# Side-chain chemistry at the interface of a minibinder and a CoA-binding protein

The site on this CoA-binding protein poses a problem of mixed chemistry. It consists largely of loops, in which prolines and glycines lie among charged residues, so a binder must cover nonpolar surface while leaving polar groups with either water or a partner. The binder considered here is a helical minibinder of 65 residues. Every structure and binding outcome described below is computed rather than measured.

Target sequence: MPTIAVVGAGPDRRKFSNKCVRAYLAAGWTVFPVHPTAETVEGIAVSKTIADIPVGKLDRVSVYLPPAVGVKAVEDLTVKPVGEVWLNPGADGPEVVAKAKELGLNVVQGCSIVDIGYSPAQFPEE

Starting binder sequence: SEEERREKQIAHYAYMLGYFRADPEALVAEQKARLEILGVTDKTDEEIYELLLKDFREQFRAYVQ

Computed backbone of the complex, before any changes:
Amino acid sequence: MPTIAVVGAGPDRRKFSNKCVRAYLAAGWTVFPVHPTAETVEGIAVSKTIADIPVGKLDRVSVYLPPAVGVKAVEDLTVKPVGEVWLNPGADGPEVVAKAKELGLNVVQGCSIVDIGYSPAQFPEE
Amino acid sequence: SEEERREKQIAHYAYMLGYFRADPEALVAEQKARLEILGVTDKTDEEIYELLLKDFREQFRAYVQ
């Protein structure tokens, strides 16, 4: 079963990060929400960092962070093997993209929900 | 494909709207907690707010062009 970390995913169903959790659950992935303060997201126990995630590698990381914060967060993605790092629209500032590439991460700029065949519009905000 | 591009544009716009809808105080607190976990502990709430506001203005301007 493929694994994904959704960085920035909280309990607010209006946000794309939460829709991403629900989309990847619907697609049969093992989903790890990463958030500094939430305890659960869509019934999943939340990790505070990538290092806390209880698997040795991640097939995908999807990032939903403001660029000023995201540039620091991508440094933390090097603590375990990751496949693709998806920088979603709004999170893909040039400084974030440049830092992630400098670190040797496999960066993809795009919507990770659309990539697996869903639309954000399919996911209720309530 | 054209559908994929359209969906990505819709996703970007809705991301920007979500950023606008956020309670500014809660948004700053969340980002401060994340930065502290990442080892950045020397930012005040006001400094974090200004960083987020700068990000927001840049994202919004690029979108409406």

Each variant is made from, and compared with, the working design, meaning the best binder so far. Initially this is the starting sequence, which cannot be placed reliably on the target. Residues belong to the binder unless identified as the target's.

## Y19F

Y19F is a predicted loss for binding and is not kept. The mutation removes the hydroxyl from an aromatic ring in helix 1. Neither binder has a dependable pose, so contacts cannot explain the difference.

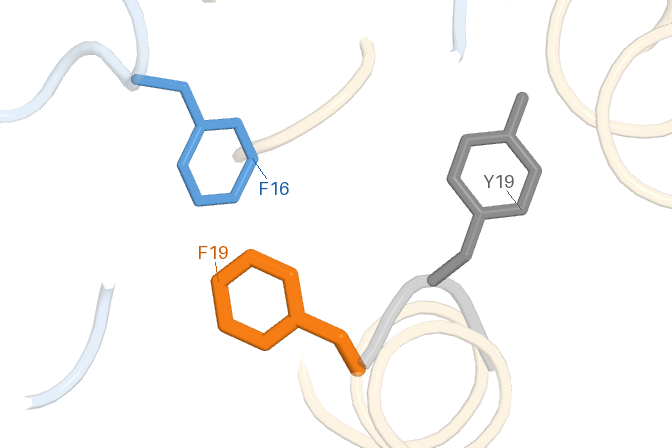
Y19F near target F16, with the old binder laid onto the new pose; close-ups show the old side chain in gray, the new in orange and target residues in blue. These views use one predicted model apiece and draw its polar contacts as dashes; only those that persist from model to model count as bonds in the text.

## E4L+L52D

E4L+L52D is modelled as affinity-reducing and is set aside. Helix 1 exchanges a carboxylate for a hydrophobic side chain, while helix 3 does the reverse. The complex remains uncertain, and the two effects cannot be separated.

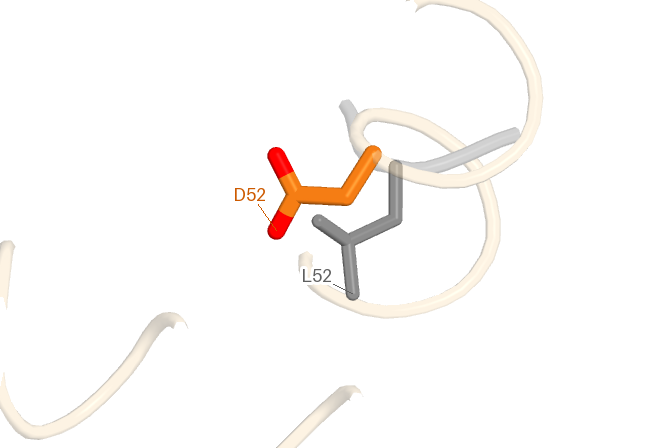
L52D, with the old binder laid onto the new pose and no target residue close enough to draw.

## Y15N

In predicted binding, the Y15N variant is impaired, so the starting sequence stays. A short amide replaces a large phenol in helix 1, but without a reliable placement there is no structural explanation.

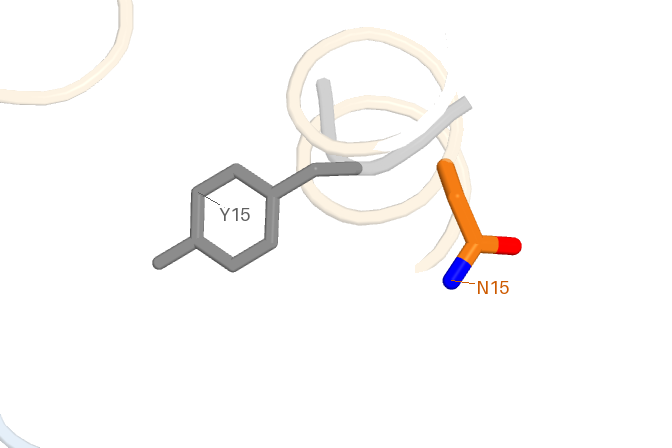
Y15N, with the old binder laid onto the new pose and no target residue within drawing range.

## R34F

The computed outcome of R34F for engagement of the target is an improvement, and this variant becomes the working design. The binder now adopts a well-defined pose, with F34 of helix 2 against target G8, H35, P36 and L65. This largely nonpolar patch probably suits a phenyl ring better than arginine, whose charge is costly to bury.

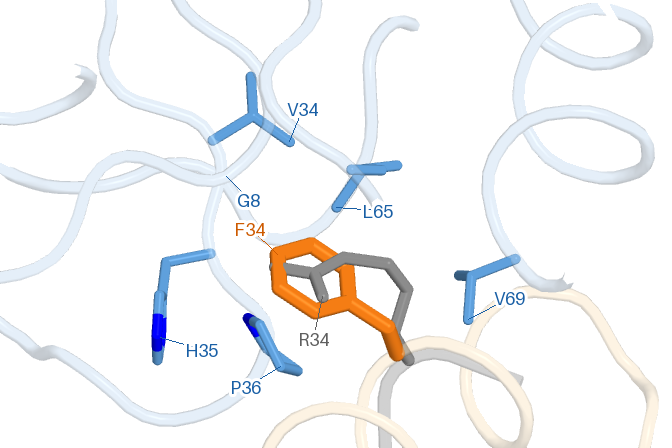
R34F among target G8, V34, H35, P36, L65 and V69.

## A62R

The binder with A62R is predicted to outbind the working design and replaces it. A62, in helix 3, has no consistent partner, whereas the longer arginine reaches target P94. Elsewhere, Q9 gains contact with target P89 and a hydrogen bond to target D92. The benefit may therefore combine added reach with a small adjustment of the interface.

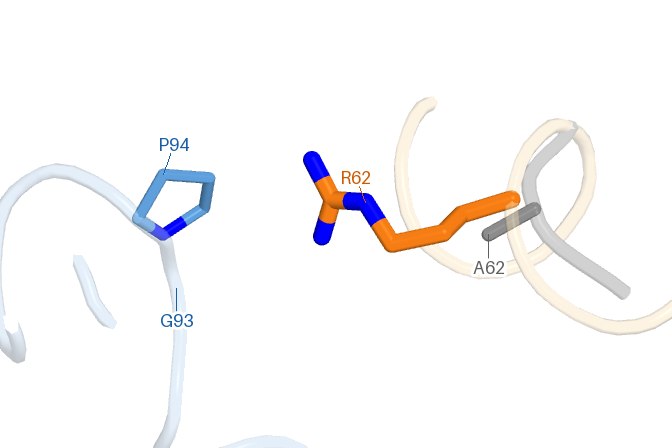
A62R beside target G93 and P94.

## L52F

Judged against the working design, the L52F variant's modelled hold on the target is looser, and leucine stays. L52 in helix 3 rests on target P66, and phenylalanine extends this contact to target A68 and V69. R62 gains a salt bridge to target D92 but leaves target P94, and Q9 loses its hydrogen bond. The larger ring may disturb the surrounding fit despite touching more surface.

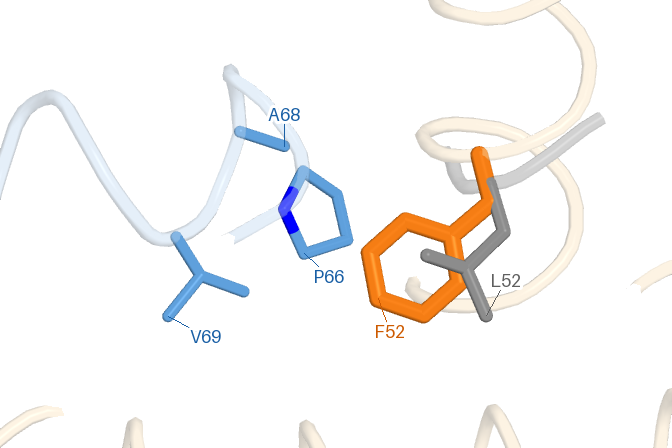
L52F against target P66, A68 and V69.

## R5N

R5N is predicted to be binding-neutral and is not adopted. R5 in helix 1 only grazes target Q109, and asparagine makes no lasting contact. Target D92 loses its hydrogen bond with Q9 while gaining polar interactions with R62 and Y63. Position 5 appears peripheral.

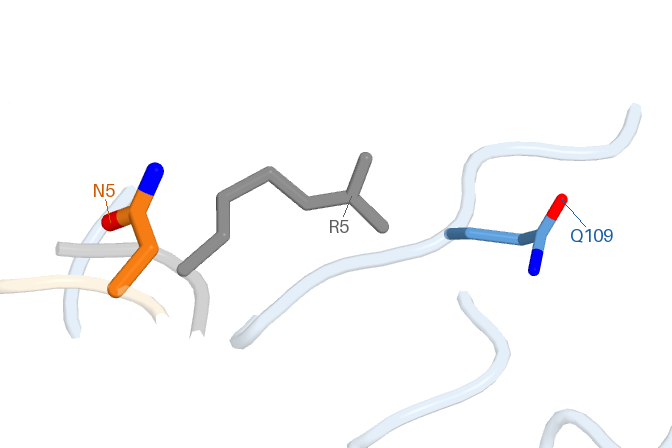
R5N near target Q109.

## Y19F on the R34F+A62R background

Here Y19F is modelled as affinity-enhancing and is carried forward. Both rings lie against target R14 and K15, so the contacts do not explain the gain. The same mutation is unfavorable in the starting sequence, which suggests that a result from a poorly placed binder need not transfer to a well-placed one.

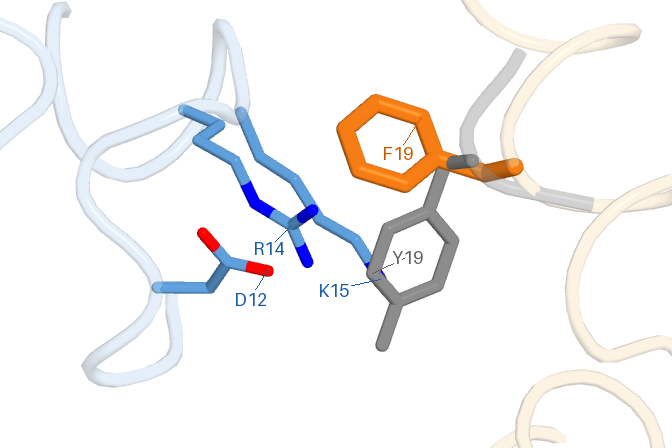
Y19F beside target D12, R14 and K15.

## F34I+L38V

In predicted binding, the F34I+L38V variant is severely impaired and is discarded. In the working design, F34 covers the patch around target P36 and L65, and L38, a turn further along helix 2, meets target K72, A73 and D76. The variant has no dependable pose. Its smaller, β-branched side chains may both underfill the interface and weaken the helix, though neither mutation can be blamed alone.

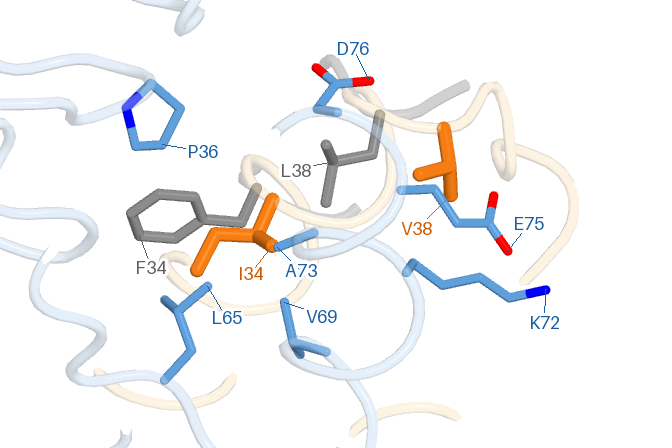
F34I+L38V laid onto the earlier design's pose, with target P36, L65, V69, K72, A73, E75 and D76.

## H12L

The computed outcome of H12L for target engagement is a loss, so histidine is retained. H12 in helix 1 touches target F16 and P89 and hydrogen-bonds to the proline's backbone. Leucine keeps only the nonpolar contact with that proline. Q9 and Y15 also lose interactions, which new contacts from Q59 and R62 apparently fail to offset. A flat, polar ring seems to fit better here than an aliphatic group.

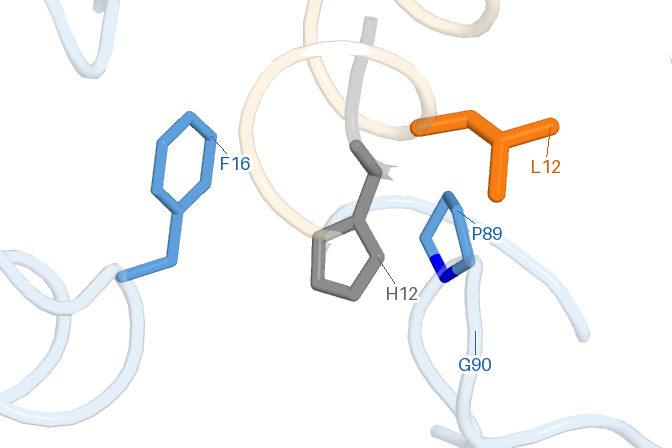
H12L beside target F16, P89 and G90.

## E30Y

The binder with E30Y is expected to underperform the working design by a wide margin and is dropped. E30 in helix 2 forms a salt bridge with target K15 and a hydrogen bond with target H35. With tyrosine, the binder can no longer be placed reliably. Loss of the charge, added bulk or both could be responsible.

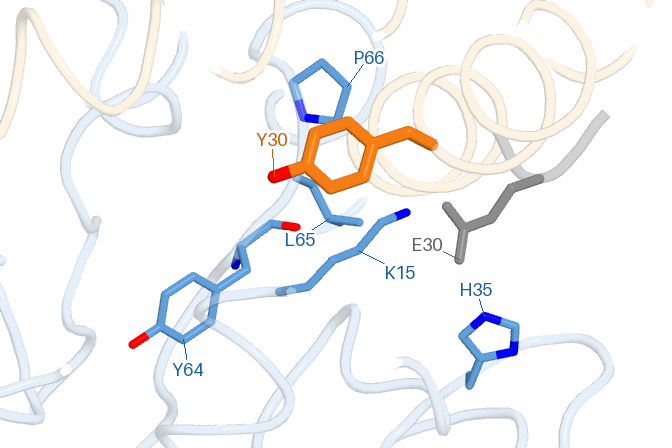
E30Y laid onto the earlier design's pose, with target K15, H35, Y64, L65 and P66.

## L38Y

The L38Y variant's predicted hold on the target is neither firmer nor looser, and the working design stands. Tyrosine preserves leucine's contacts with target K72, A73 and D76, and both it and F34 now reach target V69. There is evidently room for a ring, but the extra contact brings no clear advantage.

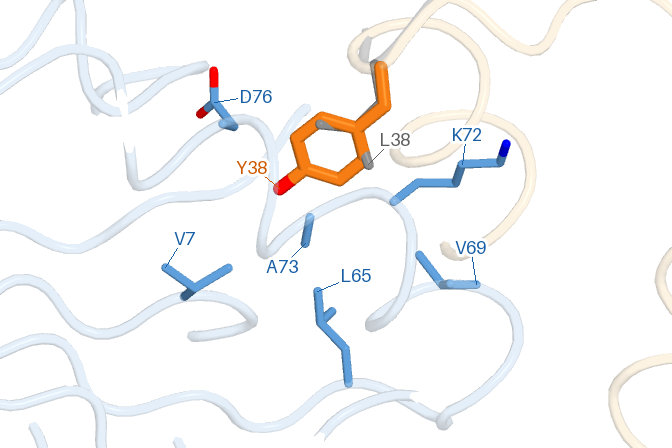
L38Y among target V7, L65, V69, K72, A73 and D76.

## Y15N on the Y19F+R34F+A62R background

Here Y15N is a predicted gain for binding and joins the working design. Asparagine keeps tyrosine's hydrogen bond to the backbone of target R14 and its contact with target F16, but gives up packing against that arginine and a hydrogen bond to target E125.

Along helix 1, K8, A11 and H12 gain contacts with target V114, F16 and C111, respectively, while Q9 and H12 lose hydrogen bonds. The smaller residue plausibly lets the helix settle closer, a benefit not seen in the poorly placed starting sequence.

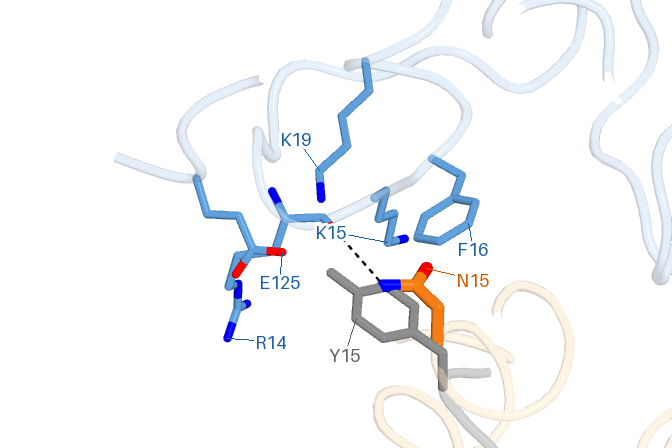
Y15N with target R14, K15, F16, K19 and E125.

## F19N+L52P

F19N+L52P is modelled as strongly affinity-reducing and is rejected. Beforehand, F19 lies along target D12, R14 and K15, and L52 meets target P66; afterwards, no reliable complex emerges. Proline lacks a backbone amide hydrogen and could disrupt helix 3, but this pair does not isolate its effect.

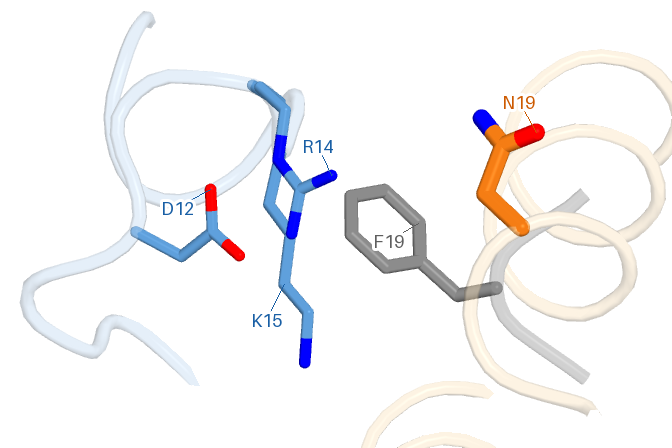
F19N laid onto the earlier design's pose, with target D12, R14 and K15.

## R62K

In computed binding, the R62K variant is impaired, and arginine stays. In the working design, R62 contacts target P94 and engages target D92 through both a salt bridge and a backbone hydrogen bond. Lysine merely brushes that aspartate. Y63 also loses its hydrogen bond to target G90, although M16 gains contact there. Positive charge alone seems insufficient without the reach and hydrogen-bonding geometry of the guanidinium group.

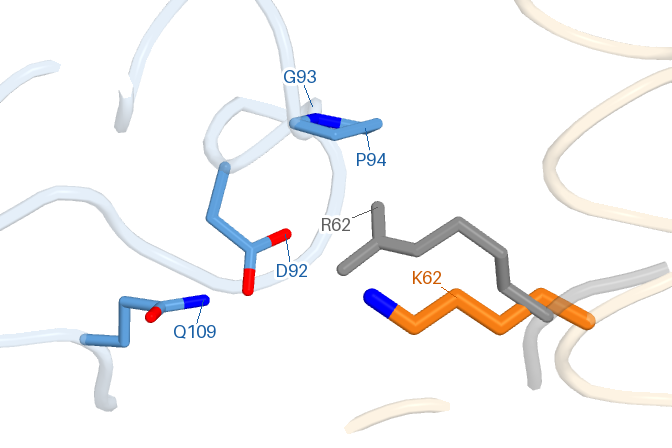
R62K with target D92, G93, P94 and Q109.

## H12M

The predicted outcome of H12M for target engagement is a loss, and it is not kept. Methionine retains contact with target F16 and P89 and trades target C111 for target Y64 and N88, while A11 loses its contact with target F16. H12 already lacks its backbone hydrogen bond in this background, so ring shape is a likelier common explanation for its advantage over leucine and methionine.

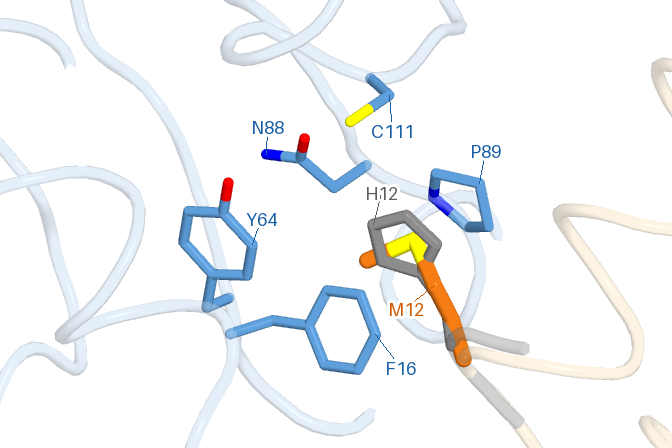
H12M among target F16, Y64, N88, P89 and C111.

## F19S

The binder with F19S is expected to match the working design, which keeps phenylalanine. Serine gives up the ring's contacts with target D12 and R14 and only skims target K15. Meanwhile, N15 gains contact with target K15, and M16 with target G90, perhaps in compensation. Although phenylalanine fares better than tyrosine in the placed binder, a ring appears dispensable here.

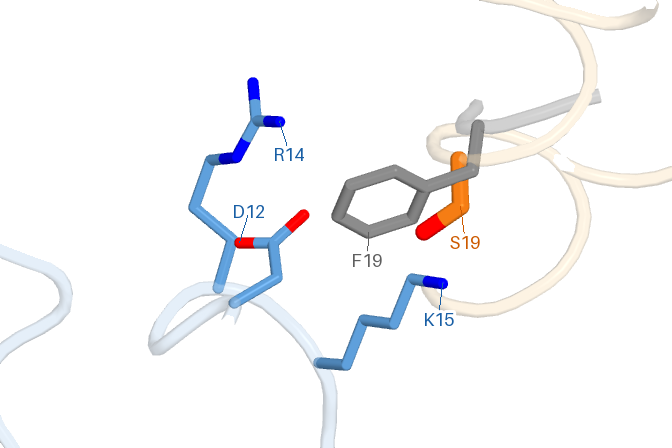
F19S beside target D12, R14 and K15.

## E30N+L38V

Judged against the working design, the E30N+L38V variant's modelled hold is far looser, and it is discarded. Helix 2 loses the charge that pairs with target K15 and some of its reach toward target K72, A73 and D76, and the pose becomes uncertain. The result agrees with the sensitivity of E30, but valine's share is unknown because both variants containing it carry another mutation.

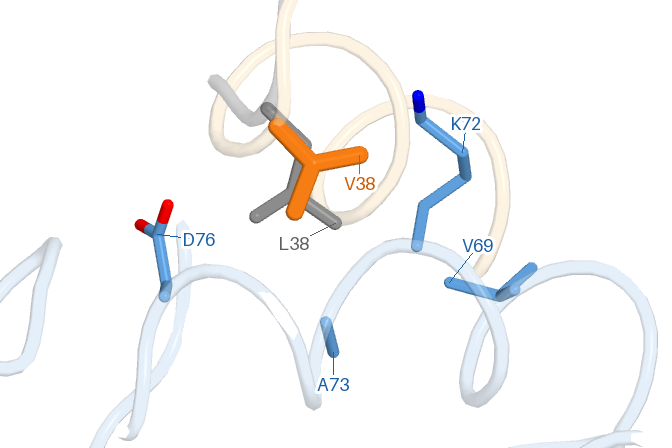
L38V laid onto the earlier design's pose, with target V69, K72, A73 and D76.

## L27Y+L38Y

L27Y+L38Y is a predicted gain for binding, and both helix 2 mutations are kept. L27 has no regular target partner, and Y27 makes only glancing contact with target P66. Y38 retains leucine's contacts with target K72, A73 and D76. Elsewhere, M16 gains target G90 and F34 gains target V69, while L51 leaves target A68. The neutral result for L38Y alone hints at a role for Y27, but it comes from a background without Y15N, so the credit belongs to the pair.

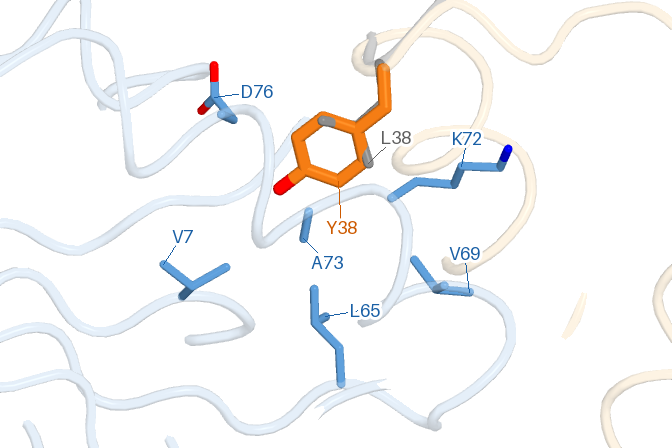
L38Y from the double mutation, with target V7, L65, V69, K72, A73 and D76.

## What the target asks of a binder

The best design overall is Y15N+Y19F+L27Y+R34F+L38Y+A62R. It has a confidently modelled interface and is predicted to bind far better than the starting sequence.

Final binder sequence: SEEERREKQIAHYANMLGFFRADPEAYVAEQKAFLEIYGVTDKTDEEIYELLLKDFREQFRRYVQ

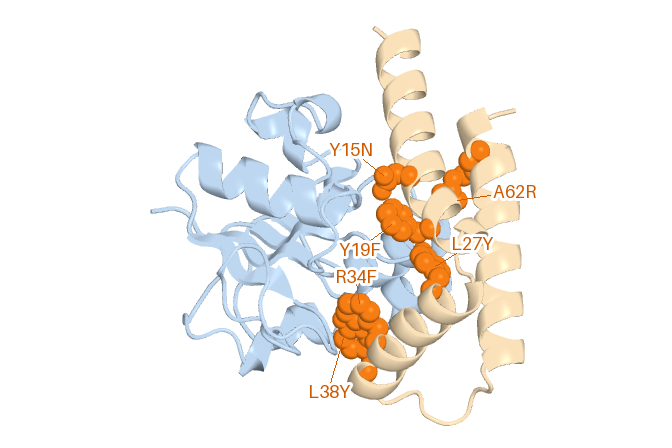
The final complex, with the target in pale blue, the binder in pale orange and side chains that differ from the start as orange spheres.

On helix 2, the predictions favor phenylalanine at position 34, against target G8, H35, P36, L65 and V69, and glutamate at position 30, paired with target K15 and H35. Position 38 accepts leucine or tyrosine, with the best result coming from tyrosines at both 27 and 38.

On helix 1, they favor histidine at position 12, against target F16 and P89, and, once the binder is well placed, a compact asparagine at 15 that bonds to the target backbone. Position 19 then accepts phenylalanine or serine. On helix 3, they favor leucine at 52, over target P66, and arginine at 62, reaching target D92 and P94.

The predictions argue against flexible nonpolar replacements for H12, tyrosine at 30, phenylalanine at 52 and lysine at 62. Isoleucine at 34, valine at 38, asparagine at 19 or 30, and aspartate or proline at 52 are also suspect, though only on the evidence of paired mutations. Overall, a close match of shape and polarity appears to matter more for predicted binding than simply touching more of the target.